# Side chains at the interface between a minibinder and SycN

The target was the chaperone protein SycN from Yersinia enterocolitica serotype O:8 / biotype 1B.

Target sequence: MSWIEPIISHFCQDLGVPTSSPLSPLIQLEMAQSGTLQLEQHGATLTLWLARSLAWHRCEDAMVKALTLTAAQKSGTLPLRAGWLGESQLVLFVSLDERSLTLPLLHQAFEQLLRLQQEVLAP

Starting binder sequence: GSIREYKIKDLEELQELMSGKGSVLIVDDELNAEIFVMKKKDGTFRVILEVNGEELYVKLDYVKNAKELEKILEEVGVKLKNVTVYKIN

The predicted pose of the binder on its target:
Amino acid sequence: MSWIEPIISHFCQDLGVPTSSPLSPLIQLEMAQSGTLQLEQHGATLTLWLARSLAWHRCEDAMVKALTLTAAQKSGTLPLRAGWLGESQLVLFVSLDERSLTLPLLHQAFEQLLRLQQEVLAP
Amino acid sequence: GSIREYKIKDLEELQELMSGKGSVLIVDDELNAEIFVMKKKDGTFRVILEVNGEELYVKLDYVKNAKELEKILEEVGVKLKNVTVYKIN
């Protein structure tokens, strides 16, 4: 059982998703407009992953834009990254060190991933 | 799905990661370089390379294997021993 479980549970509760103890090391939350949020505990790391399916004709341009935006990130901010899953899923993710995890940091990470997704997909 | 972080030891390990399911992101934080790699249906790999130095450099390419990718990395000064490789699966 990880010492960060209460933080993760509180975060899920803030999003309106009840959890039960013990928490799965992989938690998946489906959202109507933003796709799938996944939280995965692995080693000393908690990774947030936000994945959304795109129309096939938008996929390459979205990936280029995502990398442009992550490459433009300023030092001292969370290191958001971009990837791809299957034929059509844009994946944005960030890994957080469990030793410094707090509820505000977890909310910050989620909000930054959402903002990045919105920016990637903006006209 | 999963995100797994690797410090690769040699070109063979990079090839295995590239050839598997999912995609690969190679990051050099010192050079502010990000290289996205995804296997295509024809067995080649799509490459998107971005380096944000004094100005943003973007390269789009296809490579047949990790050895050809290494040549692209060398052109921009990225060394495999200095990168973190994310496997997105």
């Amino acid at each position: 059982m990880s010492w960060i479980e209460p933080i993760i549970s509180h975060f899920c509760q803030d999003l309106g998703v009840p959890t039960s103890s013990p928490l799965s090391p992989l938690i998946q939350l489906e959202m109507a407009q933003s796709g799938t949020l996944q939280l995965e505990q692995h080693g000393a790391t908690l990774t947030l992953w936000l994945a959304r399916s795109l129309a096939w004709h938008r996929c390459e341009d979205a990936m280029v834009k995502a990398l442009t935006l992550t490459a433009a990130q300023k030092s001292g901010t969370l290191p958001l990254r971009a990837g791809w899953l299957g034929e059509s899923q844009l994946v944005l993710f960030v890994s957080l060190d469990e030793r410094s995890l707090t509820l505000p940091l977890l909310h910050q990470a989620f909000e930054q991933l959402l903002r990045l997704q919105q920016e990637v997909l903006a006209p | 799905g999963s995100i797994r972080e690797y410090k690769i030891k040699d070109l063979e390990e990079l090839q295995e990661l590239m050839s598997g399911k999912g995609s690969v992101l190679i990051v050099d934080d010192e050079l502010n370089a990000e290289i996205f790699v995804m296997k295509k249906k024809d067995g080649t790999f799509r490459v998107i390379l971005e380096v944000n130095g004094e100005e943003l450099y973007v390269k789009l390419d296809y490579v047949k294997n990790a050895k050809e990718l290494e040549k692209i990395l060398e052109e921009v000064g990225v060394k495999l021993k200095n990168v973190t490789v994310y496997k997105i699966n």

All structures were predicted, and every effect on binding was computed from them rather than measured.

## Polar contacts and the binder's N-terminus

The first design, E34→N/R46→K, was expected to bind about as well as the starting sequence, which remained the working design. Binder E34 had formed a salt bridge with target R81 and a hydrogen bond with target T70. The shorter, neutral asparagine gave up the bridge, kept the bond and added another to the backbone of target L67. Lysine at 46 preserved the salt bridge to target E60.

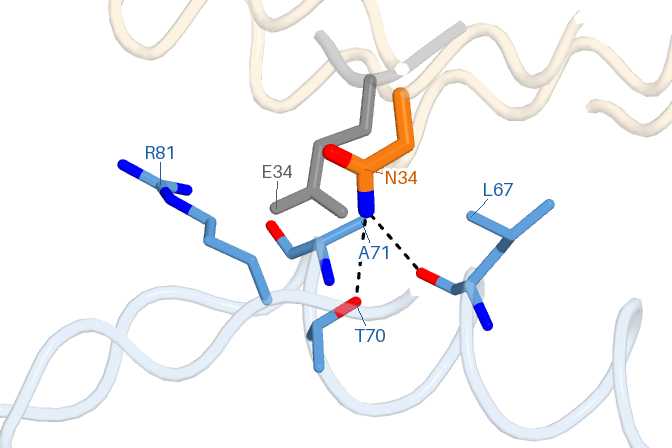
E34→N near target L67, T70, A71 and R81, with the old side chain in gray, the new one in orange and target residues in blue. Only one of the repeated predictions is pictured each time, with dashes for its possible hydrogen bonds; the text counts only contacts that most of the models share.

S23→M was expected to be a slightly stronger binder and became the working design. Serine, on the binder's second strand, had hydrogen-bonded to the backbone of target W84, whereas methionine rested against target G83. Glycine leaves room that a flexible nonpolar side chain can cover, which may have helped in this setting, although neighboring contacts shifted too.

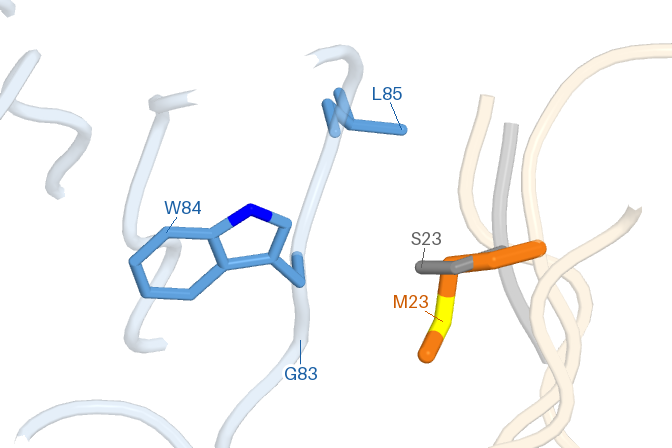
S23→M beside target G83, W84 and L85.

With G1→M, the prediction was a far weaker binder. The terminal glycine had made a backbone hydrogen bond to target Q38. Methionine lost that bond and lay against target Q38, W49, L85 and V91, while binder I88 lost contact with target W49. The added nonpolar surface apparently did not repay the disturbance.

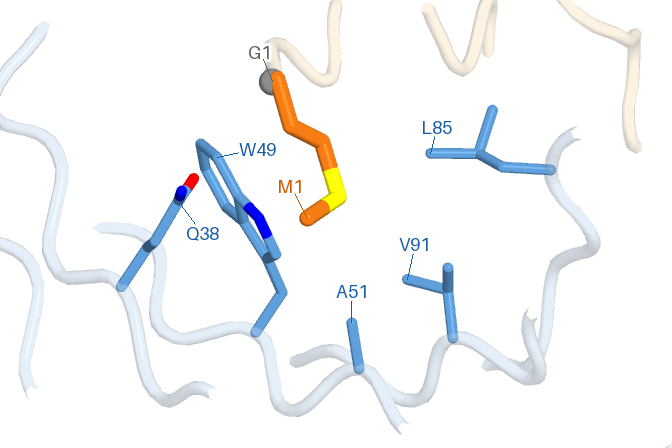
G1→M among target Q38, W49, L85 and V91.

E34→N/R46→K, now made alongside binder M23, was expected to give a slightly weaker binder. This time the asparagine only grazed target L67, T70, A72 and R81, and the lysine found no steady partner. The salt bridges to target R81 and E60 both disappeared, a plausible reason why the same pair fared differently here.

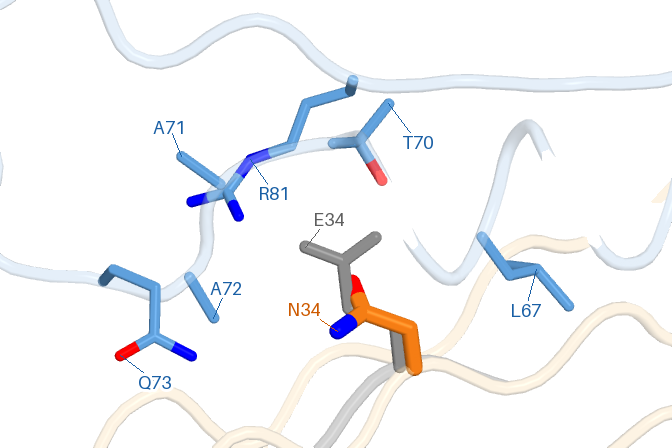
E34→N with target L67, T70, A72 and R81.

## The nonpolar patches

The design carrying I88→L was expected to be a weaker binder. On the binder's last strand, isoleucine had touched target W49, L85 and F93. Leucine kept both aromatic partners and exchanged target L85 for G83 and V91. These isomers differ in where they branch, so shape or isoleucine's preference for strands may have mattered, but the contacts alone did not explain the loss.

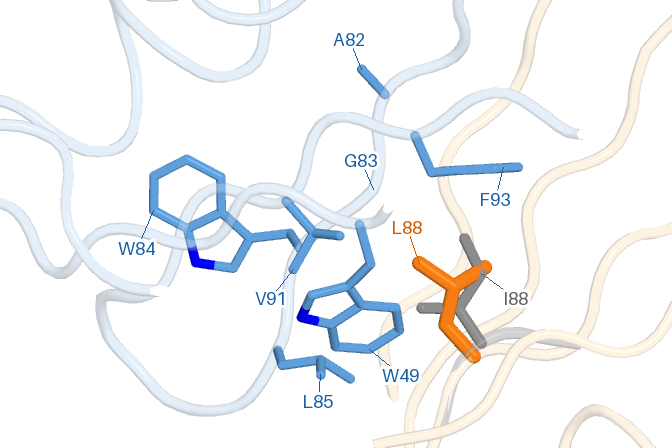
I88→L facing target W49, G83, L85, V91 and F93.

A weaker binder was also predicted for M23→S/E34→N. Serine recovered its hydrogen bond to the backbone of target W84, and asparagine bonded to target L67 and T70. However, methionine's contact with target G83 and glutamate's salt bridge to target R81 were gone, and the cost could not be assigned to either mutation alone.

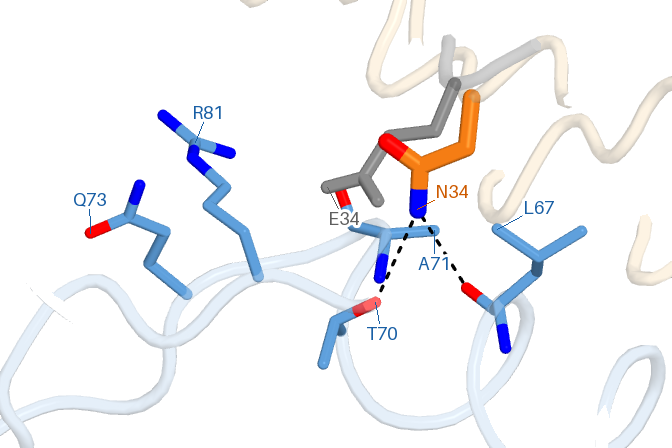
E34→N beside target L67, T70, A71 and R81.

S2→K/I48→S was expected to be a far weaker binder. Binder position 2 only brushed target E40 and W49 with either side chain. Binder I48, on the fourth strand, had nestled against M63 and L67 of the target helix, which serine scarcely reached. Placing a small hydroxyl group over this hydrophobic patch was the likelier cause, though it was not tested alone.

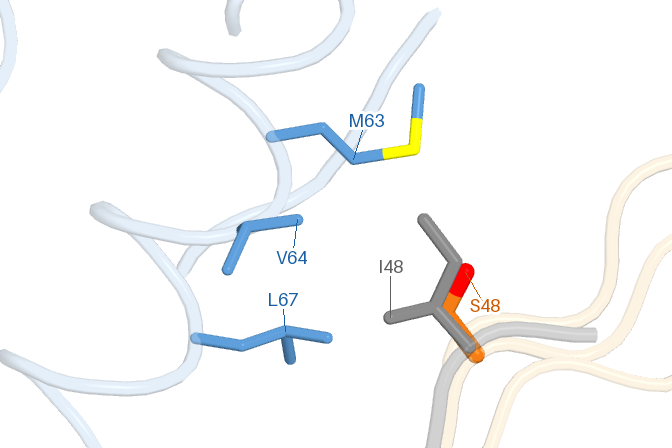
I48→S opposite target M63, V64 and L67.

F36→L by itself gave a design expected to bind far more weakly. From the binder's third strand, phenylalanine had spanned target M63 and L67 in the helix and target A82 and G83 in the sheet. Leucine retained only L67 and G83. Hydrophobicity was evidently not enough, and the site seemed to need the ring's reach and breadth. The working design still carried only S23→M.

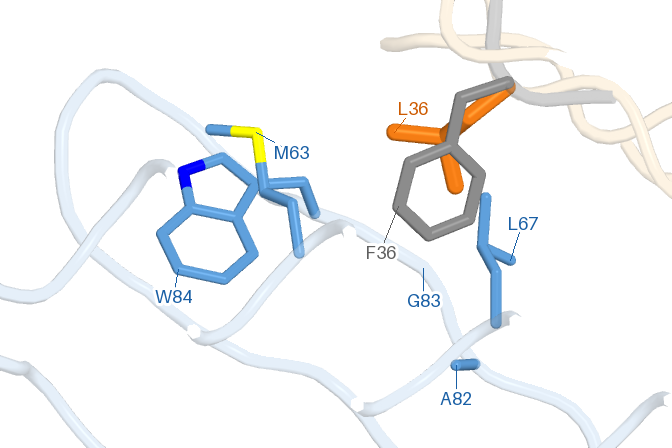
F36→L among target M63, L67, A82, G83 and W84.

## The target's helix end and sheet edge

N32→W/E34→K left predicted binding essentially unchanged and was not kept. Tryptophan, despite its size, only skimmed target A71, as asparagine had. Lysine lost the salt bridge to target R81 but lay along target L67, T70 and A71 and hydrogen-bonded to the backbone of L67. Tolerance of this charge reversal suggested that binder position 34 did not require an acid.

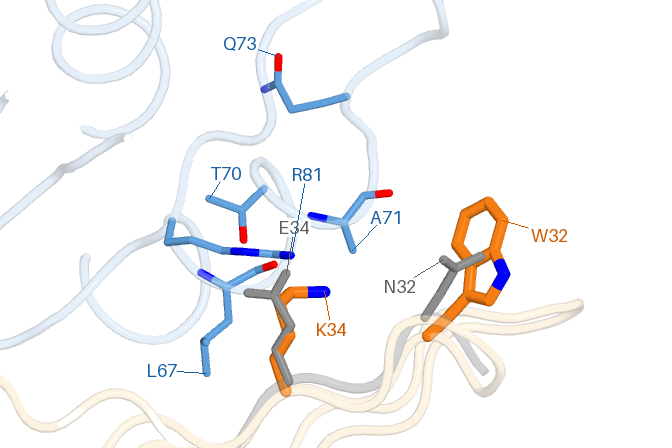
N32→W/E34→K near target L67, T70, A71 and R81.

E34→N/E50→V was expected to be a stronger binder and became the working design. Binder E50, on the fourth strand, had hydrogen-bonded to the side chain and backbone of target T68. Valine gave up those bonds and sat against target L67, T68 and A71, while binder N34 bonded to target L67 and T70. A backbone hydrogen bond also formed between binder G53 and target A71.

Valine suits a strand and avoids the cost of stripping water from a carboxylate beside a largely nonpolar surface. Since earlier pairs containing E34→N had brought no gain, valine was the likelier contributor, but the two mutations may have depended on each other.

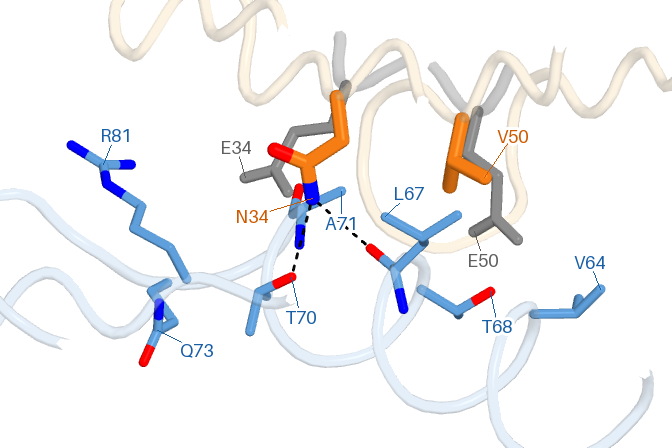
E34→N/E50→V along target L67, T68, T70, A71 and R81.

For S2→K/M23→S, the expectation was a slightly weaker binder. Lysine at 2 again stayed at the fringe. Methionine had covered target G83 and W84, whereas serine touched only W84 and bonded to its backbone. The reduced coverage may have contributed, as may the loss of the bond between binder G53 and target A71.

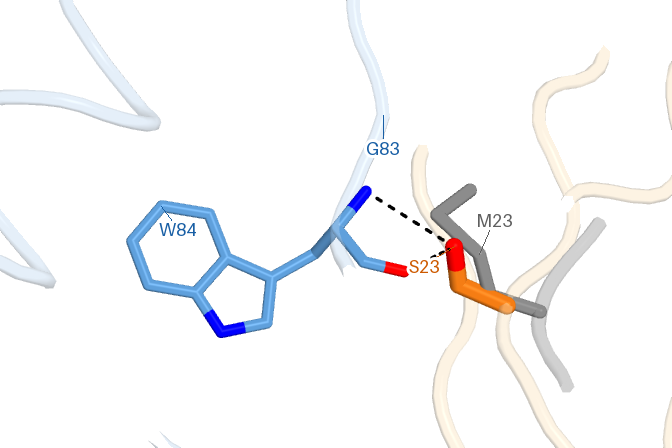
M23→S beside target G83 and W84.

G53→S/I88→F was expected to be neither stronger nor weaker, and the working design stayed as it was. Serine in the binder loop lost glycine's backbone bond to target A71. Phenylalanine at 88 kept contact with target F93 and traded target L85 for G83. An aromatic ring seemed to fit there, although opposing effects of the two mutations could have canceled.

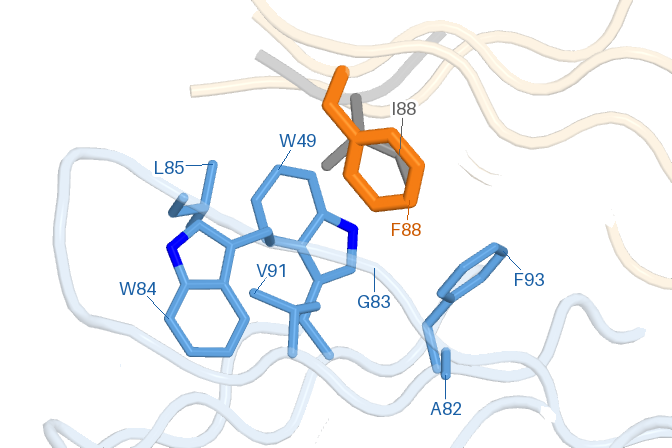
I88→F near target W49, G83, L85 and F93.

M23→S/R46→K gave what was expected to be a slightly stronger binder, and both mutations entered the working design. Serine exchanged methionine's nonpolar contacts for the hydrogen bond to the backbone of target W84, and lysine maintained the salt bridge to target E60. Elsewhere, binder N52 and L56 engaged target T68 and binder V58 met target V64, while binder G53, E54 and Y57 lost contacts. Neither mutation had been part of an earlier gain, so the small advantage may have come from this resettling along the helix.

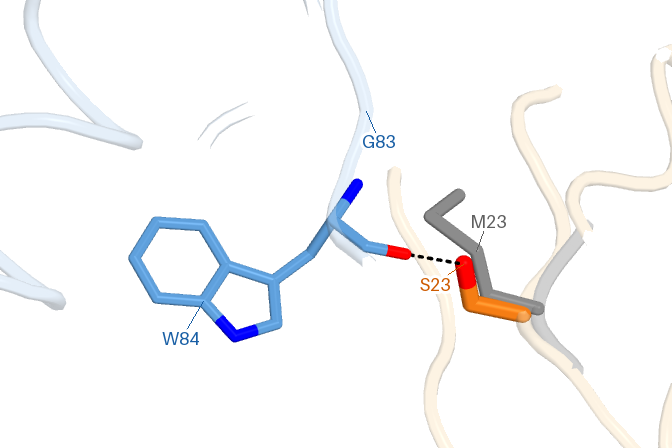
M23→S with target G83 and W84.

## The rim of the interface

G1→M/N32→Y was expected to be a weaker binder. Methionine again replaced the backbone bond to target Q38 with contacts to target W49, L85 and V91, and binder I3 drew away from target T47. Tyrosine touched target A72, where asparagine had touched A71 as well. The earlier result for G1→M alone pointed to methionine, without clearing tyrosine.

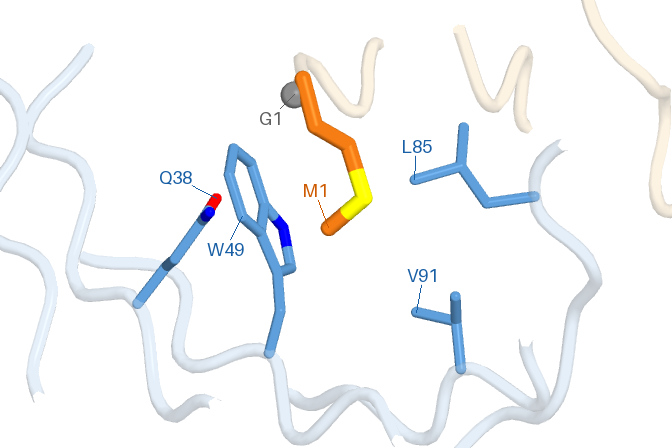
G1→M near target Q38, W49, L85 and V91.

Predicted binding held level with G1→H/K39→R, which was not retained. Histidine leaned on target L85 and also lost the bond to target Q38, while binder position 39 had no lasting contact before or after. Loss of that bond was therefore unlikely to explain methionine's penalty by itself. Its intrusion toward target W49 and V91, which histidine avoided, was a more consistent explanation.

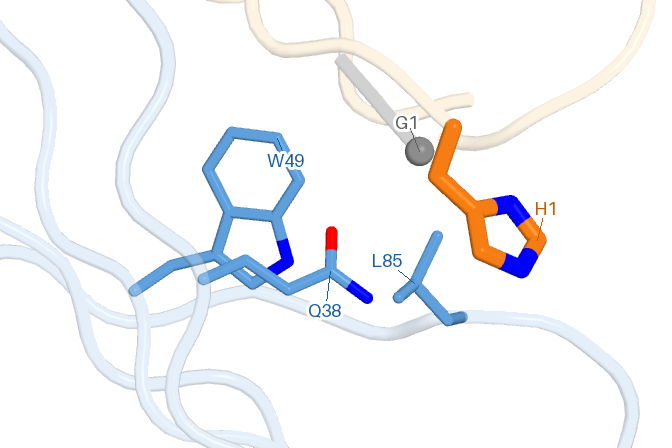
G1→H beside target Q38, W49 and L85.

L60→I/N82→D was expected to bind about as well as the working design and was set aside. On the binder's fifth strand, isoleucine touched target E60 just as leucine had. Binder position 82 lay in a loop with no steady target contact, so its new charge had no evident partner.

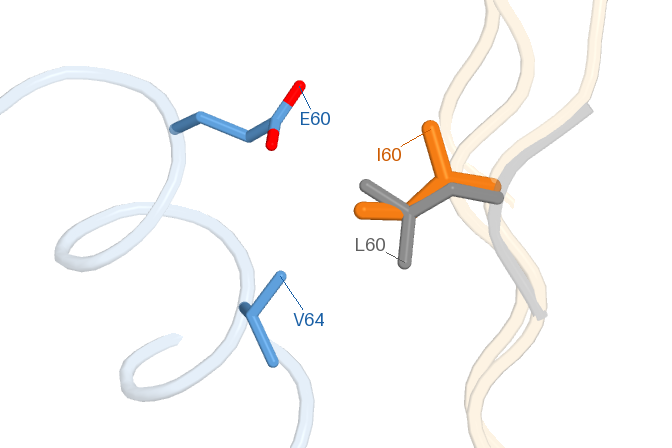
Binder L60→I opposite target E60 and V64.

The pair D29→N/Y86→E was expected to make a weaker binder. Neutralizing binder D29 removed its salt bridge to target R81. Glutamate at 86 replaced tyrosine's hydrogen bond to that arginine with a salt bridge and still touched target F93, and binder E5 also paired with the arginine. The new ion pairs apparently did not compensate, perhaps because the loop aspartate was better placed or because a ring suited target F93 better than a carboxylate did.

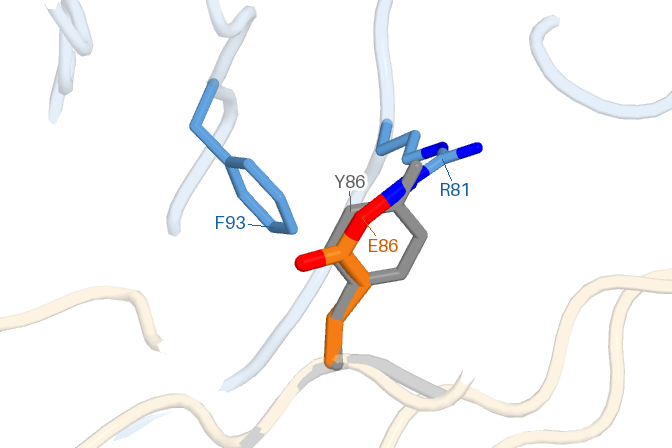
Y86→E beside target R81 and F93.

No appreciable change in binding was predicted for S19→D/L60→I, and it was not carried forward. Position 19, in the binder's helix, made no stable contact as either residue. Isoleucine at 60 again preserved the contact with target E60, suggesting that either aliphatic isomer would serve.

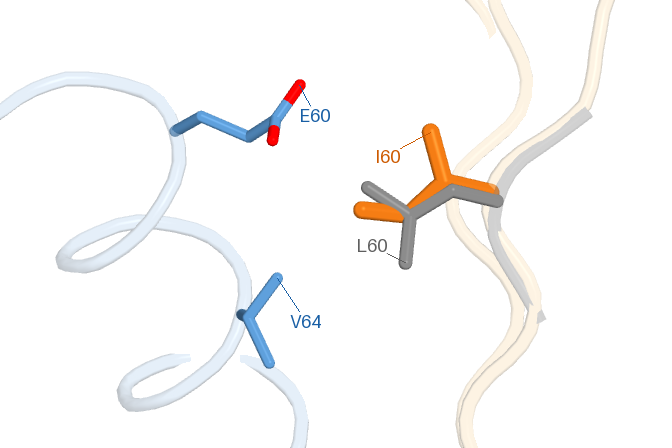
Binder L60→I near target E60 and V64.

N52→L was likewise expected to be a binder of similar strength, leaving the working design unchanged. Asparagine had hydrogen-bonded to the backbone of target T68, whereas leucine rested on target A72, in the loop beyond the helix. The polar and nonpolar contacts appeared to be a roughly even trade.

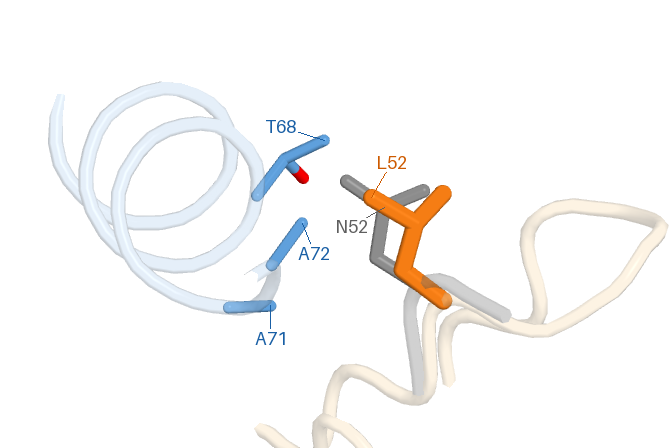
N52→L near target T68, A71 and A72.

## The interface as a whole

The best design differed from the start by E34→N/R46→K/E50→V, with position 23 back at serine. It was expected to be a far stronger binder than the starting sequence, and its interface was predicted with confidence.

Final binder sequence: GSIREYKIKDLEELQELMSGKGSVLIVDDELNANIFVMKKKDGTFKVILVVNGEELYVKLDYVKNAKELEKILEEVGVKLKNVTVYKIN

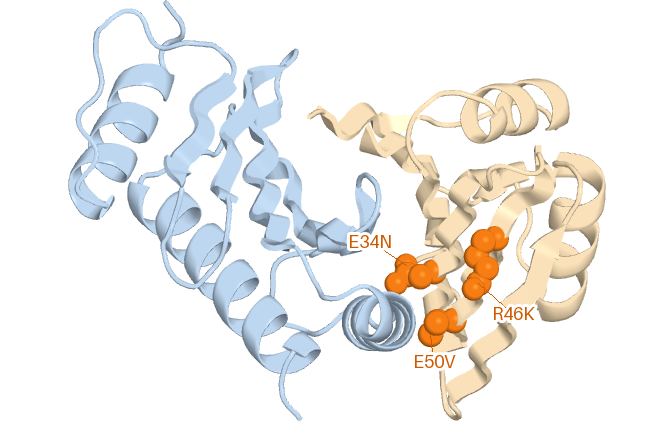
The final complex, with the target in pale blue, the binder in pale orange and the side chains of E34→N/R46→K/E50→V as orange spheres.

The predictions favored a substantial nonpolar face against target M63, V64 and L67, built from an aromatic ring at binder position 36 and a branched hydrophobic residue at 48. Valine at 50, paired with asparagine at 34, extended that face toward target T68 while hydrogen bonds engaged the end of the helix. Over target W49 and F93, the favored binder placed isoleucines at 3 and 88, with tyrosine at 86 also meeting target F93.

Around these patches, the preferred models kept a positive residue at binder position 46 for target E60, binder R4 for target E40, and binder D29 and Y86 for target R81. The choice between serine and methionine at binder position 23 depended on context, and positions 52 and 60 tolerated the replacements tried. The predictions argued against methionine at binder position 1, leucine at 36 or 88, and the combinations that put serine at 48 or replaced D29 and Y86 together.